Q: The target is a fibronectin type-III domain of human insulin receptor-related protein: QTRTLRFVSNVTEADRILLRWERYEPLEARDLLSFIVYYKESPFQNATEHVGPDACGTQSWNLLDVELPLSRTQEPGVTLASLKPWTQYAVFVRAITLTTEEDSPHQGAQSPIVYLRTLPA

The starting nanobody, numbered sequentially rather than by an antibody scheme, is: EVQLVESGGGVVQPGRSLRLSCAASGFTLRLRYMHWVRQAPGKGLEWIGNINFFGLTKYNPSLKSLVTISRDDSTNTLYLQMNSLRAEDTAIYYCARSRGSRSDFDYWGKGTLVTVSS

Here is the predicted structure of the unmutated complex.
């Protein structure tokens, strides 16, 4: 889909996951404000995009506001640090955009949830 | 009309704490990246930190342990808490708005002067 971001790289280590995803050019008249990476421990591949607590008892997502790359030609990325070894994490990223006339930021393109397991210690 | 008005500056003794305020009008402060920036006499601008629309903060690493940025959504006001003030913290302190997470500032306040002296 034209609104889908894709991770181009996801390198796992024992205590971190190094992520990069494709460049994002918002629709005309919108500014890219940030990328927000969502991640959490997810022992099963059953996470949903619903952020915050829900009736299903899923762990809340951790949010990381990712600094935009210095150049628009660079792929954005971030390192998720201080992770538990040998642990599966669910991860996805959203672009956040705004027009000059808007009251509030909009969610732009988003990635599917990916599941990544850190290495043993 | 977008306006940013800083207040709370003044003369303060070294080692003391001070909280600066930035009242915003013409927009909803919570929905923007908001920053504090300072300029010491004879020096360039120094970025202090920001707060995003989720309430996540980032700080200049050299100031990280000395400052806290917060906001009050009900009064549309941004705050800068400064602790253990030193003479080198003497500066004009500005609040500023950006569209992205860094230095693309579109609106600035008038600034408030903080003088740290014995």
């Amino acid at each position: 889909q034209t609104r889908t971001l894709r991770f181009v790289s996801n390198v796992t280590e024992a205590d971190r996951i190094l992520l990069r995803w494709e460049r994002y050019e918002p629709l005309e008249a919108r500014d890219l404000l940030s990328f927000i990476v969502y991640y959490k421990e997810s022992p099963f591949q059953n996470a949903t995009e619903h952020v915050g607590p829900d009736a299903c008892g899923t762990q809340s997502w951790n949010l990381l506001d990712v600094e935009l790359p210095l150049s628009r030609t660079q792929e954005p990325g971030v390192t998720l640090a201080s992770l538990k070894p040998w642990t599966q994490y669910a991860v996805f990223v959203r672009a956040i955009t705004l027009t000059t006339e808007e009251d509030s930021p909009h969610q732009g393109a988003q990635s599917p949830i990916v599941y990544l397991r850190t290495l043993p210690a | 009309e977008v306006q940013l008005v800083e207040s709370g500056g003044g003369v303060v003794q070294p080692g003391r704490s001070l909280r600066l305020s930035c009242a915003a009008s013409g927009f909803t402060l919570r929905l923007r990246y908001m920053h504090w920036v300072r300029q010491a006499p004879g020096k360039g601008l120094e970025w202090i930190g920001n707060i995003n629309f989720f309430g996540l903060t980032k700080y200049n690493p050299s100031l990280k342990s000395l400052v806290t940025i917060s906001r009050d959504d009900s009064t549309n006001t941004l705050y800068l808490q400064m602790n253990s003030l030193r003479a080198e913290d003497t500066a004009i302190y500005y609040c500023a708005r950006s569209r992205g997470s860094r230095s693309d500032f579109d609106y600035w306040g008038k600034g408030t002067l903080v003088t740290v002296s014995s």

A: All structures and binding effects discussed here are computed predictions, not experimental measurements.

Q: The first design combines R32Y and G100L. Binder Arg32 in CDR1 grazes target Leu98, Glu102 and Asp103, while Gly100 in CDR3 just reaches target Leu33. What happens?

A: Predicted affinity rises slightly, and this design becomes the parent. Tyr32 has no stable contact, Leu100 rests against target Leu33, and binder Phe54 shifts from target Leu63 to Ile96. Added hydrophobic contact may help, but neither replacement can be credited alone.

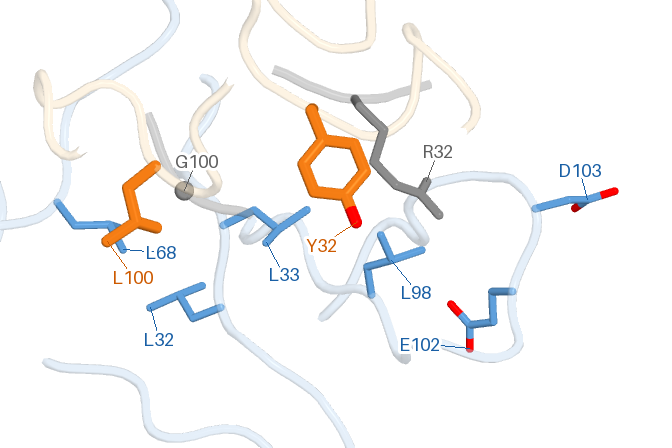
R32Y and G100L, with old side chains gray, new ones orange, and target residues including Leu33, Leu98 and Asp103 blue. Dashes in these pictures mark polar contacts in a single prediction; the text goes by what most predictions agree on, which may be fewer bonds.

Q: What about S101A, where binder Ser101 lies against target Glu67?

A: It is predicted to be neutral, so the parent stays. Alanine keeps that contact, suggesting the serine hydroxyl is dispensable.

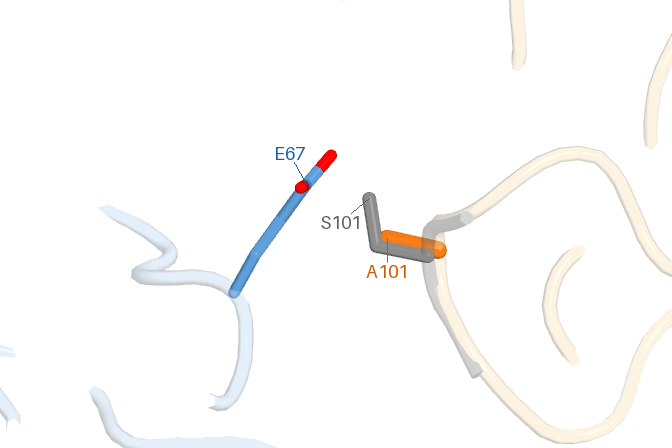
S101A beside target Glu67.

Q: Binder Arg30 in CDR1 brushes target Asp103, Ser104 and Pro105. What does R30K do?

A: Predicted affinity hardly moves, and Arg30 is kept. Lysine finds no lasting partner, but there was probably little to lose.

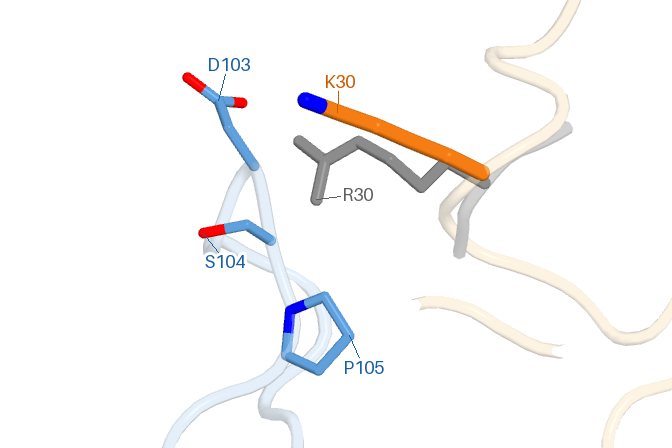
R30K near target Asp103, Ser104 and Pro105.

Q: L100G removes the binder leucine that meets target Leu33. How does that compare?

A: The design is predicted to bind about as well, and the parent keeps Leu100. Glycine scarcely reaches target Leu33, but binder Ser101 now hydrogen-bonds to that residue's backbone, which may offset the lost packing.

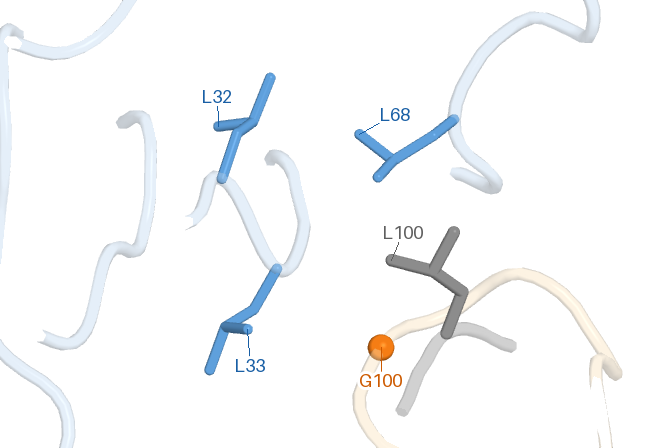
L100G with target Leu32, Leu33 and Leu68.

Q: In CDR2, binder Phe54 sits against target Ile36 and Ile96. What follows from F54L?

A: Predicted affinity increases, making this the new parent. Leu54 keeps the contact with target Ile36 and gives up Ile96. A smaller aliphatic side chain may fit this strand surface more comfortably, though the contacts alone don't explain the gain.

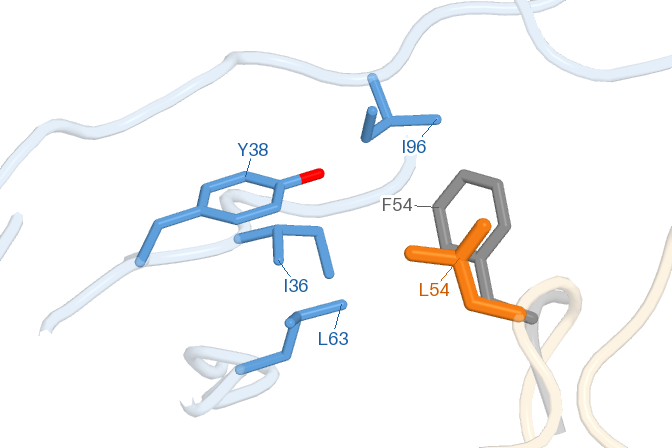
F54L among target Ile36, Tyr38, Leu63 and Ile96.

Q: R30E reverses the charge where binder Arg30 skims target Asp103 and Ser104. Does it matter?

A: The replacement is predicted to be neutral and is not adopted. Glu30 makes no steady contact, so charge here seems unimportant.

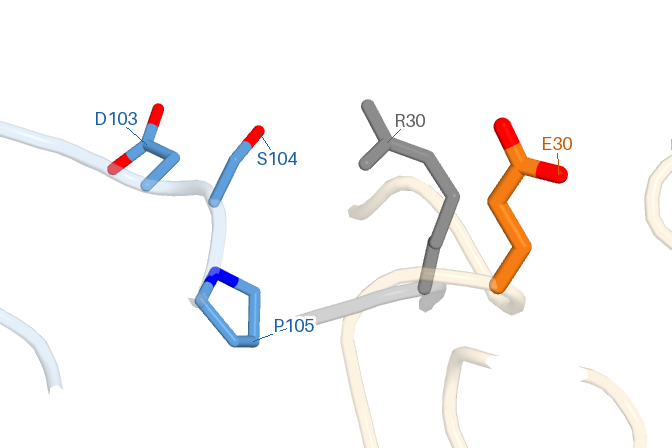
R30E near target Asp103, Ser104 and Pro105.

Q: Next are K58N and S101R. Binder Lys58 touches target Asp65 and hydrogen-bonds to its backbone, while Ser101 grazes target Glu67. What is the result?

A: Predicted affinity falls sharply, and the parent stands. No reliable bound arrangement emerges. Losing the lysine's hydrogen bond or accommodating a bulky arginine could be responsible, and this design cannot separate them.

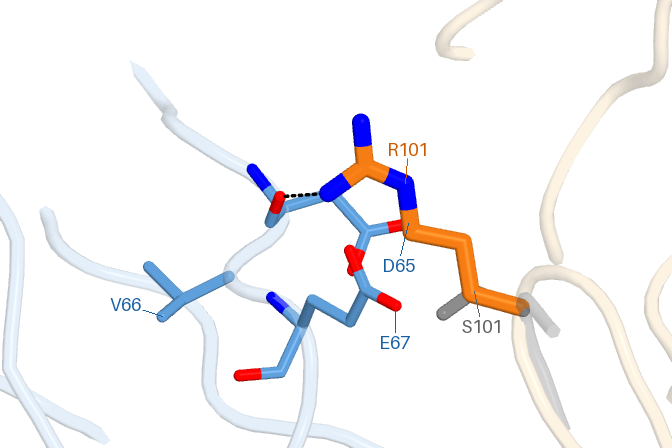
S101R with target Asp65, Val66 and Glu67.

Q: And R30T with R102D? Binder Arg30 brushes target Asp103 and Ser104, and Arg102 lies along target Glu67, hydrogen-bonding to the backbone of target Leu68.

A: The pair is predicted to be strongly deleterious and is dropped. The binder's placement becomes uncertain. Since position 30 tolerates other residues, repulsion between binder Asp102 and target Glu67 is a plausible cause, though R102D is not isolated.

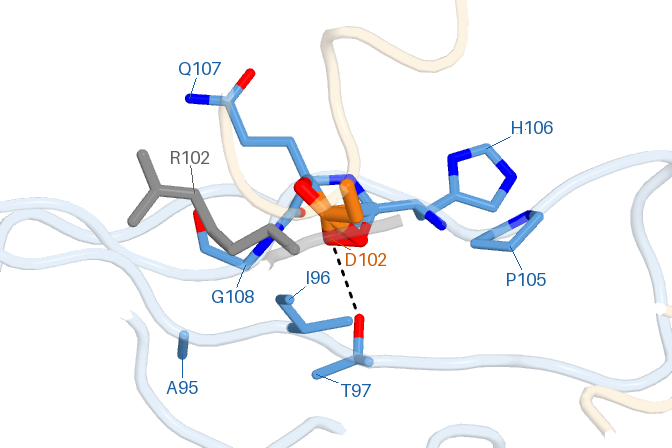
R102D, with the old binder overlaid on the new pose, near target residues including Ile96, Pro105 and His106.

Q: Binder Tyr33 touches and hydrogen-bonds to target Asp65, and Leu56 contacts target Leu63. How do Y33W and L56V fare together?

A: This design is predicted to bind far worse, and neither replacement is kept. Its geometry is too uncertain to assign contacts. Tryptophan lacks the tyrosine hydroxyl and valine has less reach than leucine, so either could contribute.

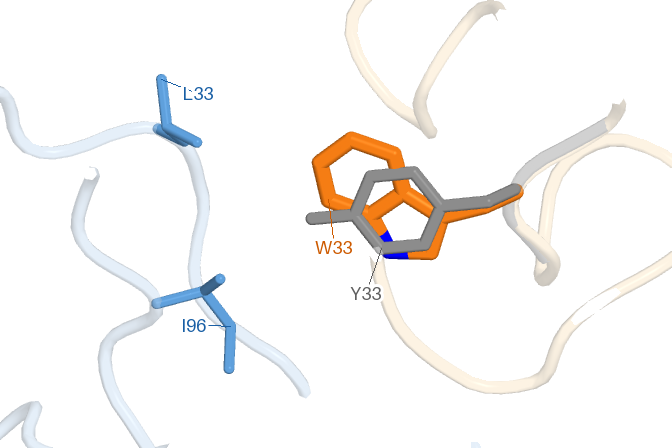
Y33W, with the old binder overlaid on the new pose, near target Leu33 and Ile96.

Q: What if Y33R alone replaces the binder tyrosine that meets target Asp65?

A: Predicted affinity decreases, so Tyr33 stays. Arg33 forms a salt bridge with target Asp65 and hydrogen-bonds to target Ser34 and the backbones of Leu33 and Val66. However, binder Leu31, Phe53 and Lys58 lose their packing against target Ser104, Ile96 and Asp65, respectively. The new polar bonds may not repay those losses and the cost of stripping water from arginine.

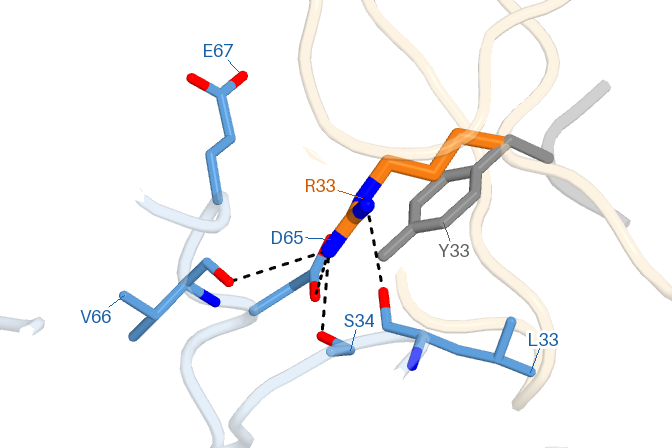
Y33R with target Leu33, Ser34, Asp65, Val66 and Glu67.

Q: And Y33N, at that same contact with target Asp65?

A: It is predicted to impair binding severely, leaving the parent in place and no trustworthy model of the complex. Asparagine can hydrogen-bond, but probably lacks the reach and packing surface that tyrosine's ring supplies.

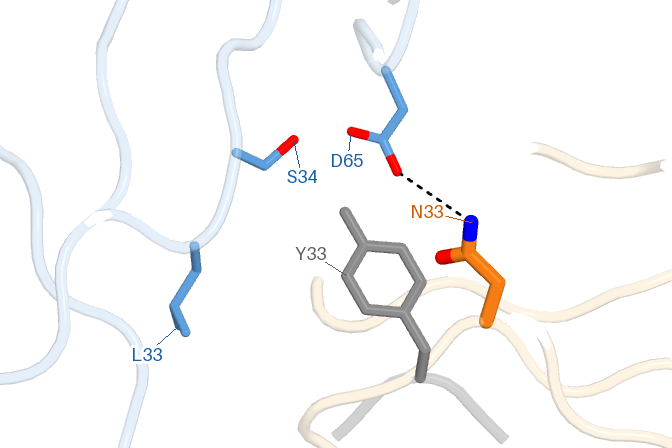
Y33N near target Leu33, Ser34 and Asp65.

Q: Another design pairs L31N with F53I. Binder Leu31 contacts target Asp103, Ser104 and Pro105, while Phe53 nestles against target Leu33, Ile96 and Pro105. What happens?

A: Predicted affinity falls steeply, and the pair is set aside. The binder cannot be placed with confidence. Both replacements alter side chains that meet target Pro105, so disrupted packing there is plausible, but this design alone cannot assign blame.

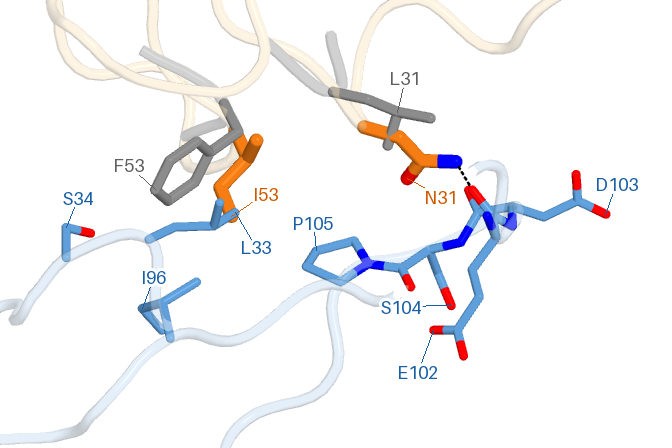
L31N and F53I with target residues including Leu33, Ile96, Asp103 and Pro105.

Q: What does R30L do to binder Arg30's glancing contact with target Asp103 and Ser104?

A: It is predicted to be slightly deleterious, so arginine remains. Leu30 only grazes target Pro105, while binder Leu31 loses target Pro105 and Phe53 loses target Leu33. The neutral R30E shows those same losses, so they don't explain the dip.

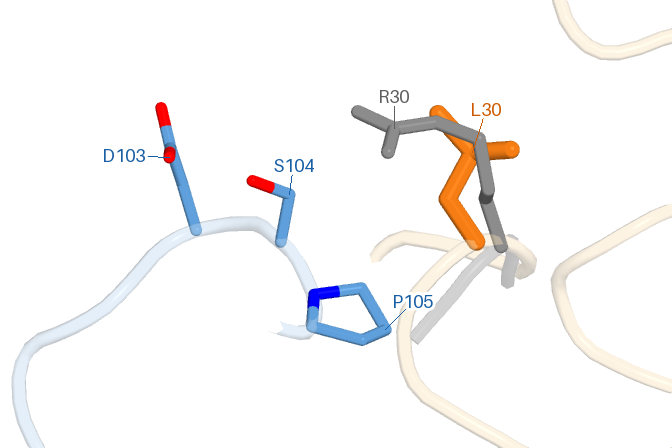
R30L near target Asp103, Ser104 and Pro105.

Q: Binder Leu54 rests on target Ile36. How about L54I?

A: The design is predicted to bind much worse, with no dependable pose, and Leu54 is retained. Isoleucine branches closer to the backbone than leucine or phenylalanine, which may crowd its neighbours or distort the loop.

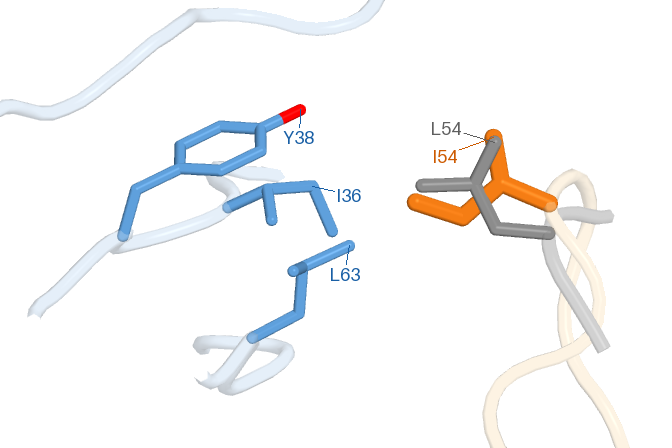
L54I with target Ile36, Tyr38 and Leu63.

Q: And L56M, where binder Leu56 meets target Leu63?

A: Predicted affinity is essentially unchanged, and so the parent holds. Met56 stretches across target Leu63, Leu64 and Asp65, while binder Leu31 loses target Pro105. The cost of ordering a flexible methionine may cancel its broader contact.

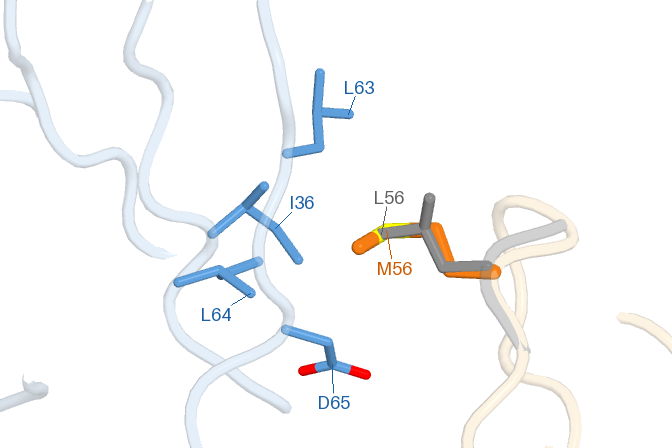
L56M with target Ile36, Leu63, Leu64 and Asp65.

Q: What does L31N do by itself, replacing the binder leucine against target Asp103, Ser104 and Pro105?

A: It is predicted to improve binding and becomes part of the parent. Asn31 still touches target Ser104 and Pro105, and now hydrogen-bonds to the backbone of Asp103. That target aspartate also gains a hydrogen bond from binder Tyr32 and a salt bridge with binder Arg99, which settles against target Leu98. A small amide seems to allow this polar network. The result also points to F53I, alone or in combination, as the problem in the earlier pair.

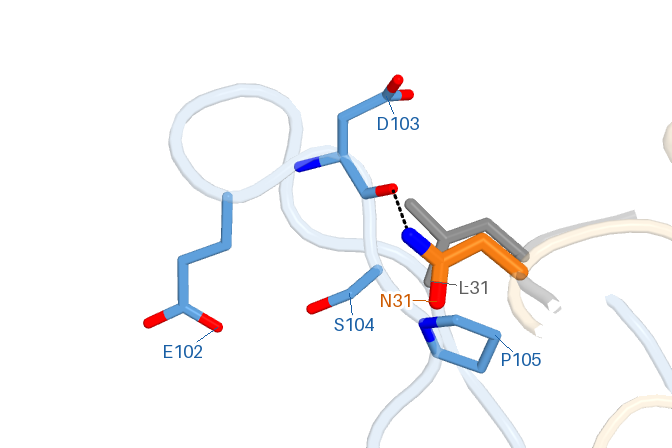
L31N with target Glu102, Asp103, Ser104 and Pro105.

Q: Binder Asp104 in CDR3 has no stable contact with the target. What comes of D104Y?

A: It is predicted to be neutral and is not carried forward. Tyr104 finds no partner either, suggesting that this position lies outside the interface.

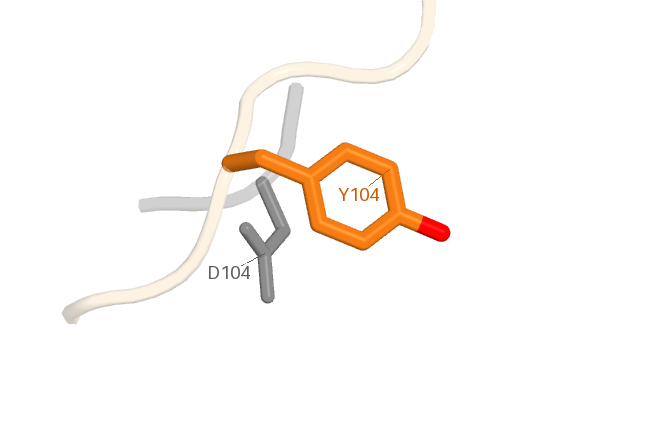
D104Y, with no target residue close enough to draw.

Q: Which design is best overall?

A: The one carrying L31N, R32Y, F54L and G100L. It is predicted to bind far better than the start, with moderate confidence in the modelled interface. Its sequence is: EVQLVESGGGVVQPGRSLRLSCAASGFTLRNYYMHWVRQAPGKGLEWIGNINFLGLTKYNPSLKSLVTISRDDSTNTLYLQMNSLRAEDTAIYYCARSRLSRSDFDYWGKGTLVTVSS

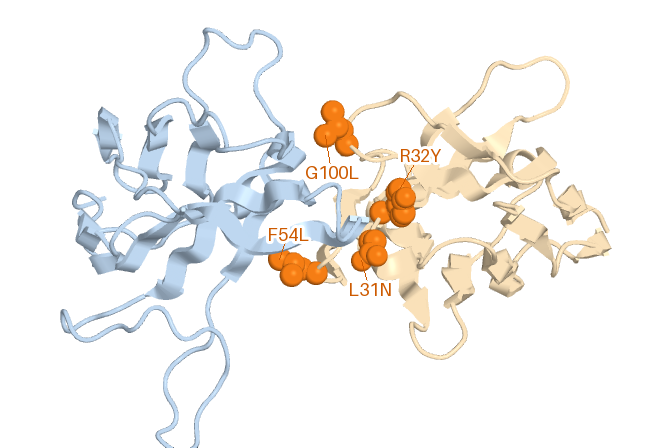
The whole final complex, with the target pale blue, the binder pale orange and side chains that differ from the start as orange spheres.

Q: What does this target want from a binder?

A: The predictions favor carefully shaped hydrophobic side chains against the target's strands: binder Phe53 on target Leu33, Ile96 and Pro105, Leu54 on target Ile36, and leucine or methionine at binder position 56 on target Leu63.

They also favor polar partners for the target's aspartates. Binder Tyr33, Asn52 and Lys58 engage target Asp65, while binder Asn31, Tyr32 and Arg99 engage target Asp103. Binder Arg102 adds a salt bridge to target Glu67.

Binder positions 30, 100 and 104 appear fairly tolerant, and 101 accepts alanine. The predictions argue against isoleucine at binder position 54 and against replacing Tyr33, even when a salt bridge results. Giving up binder Phe53, Lys58 or Arg102 also looks risky, though that evidence comes only from paired replacements.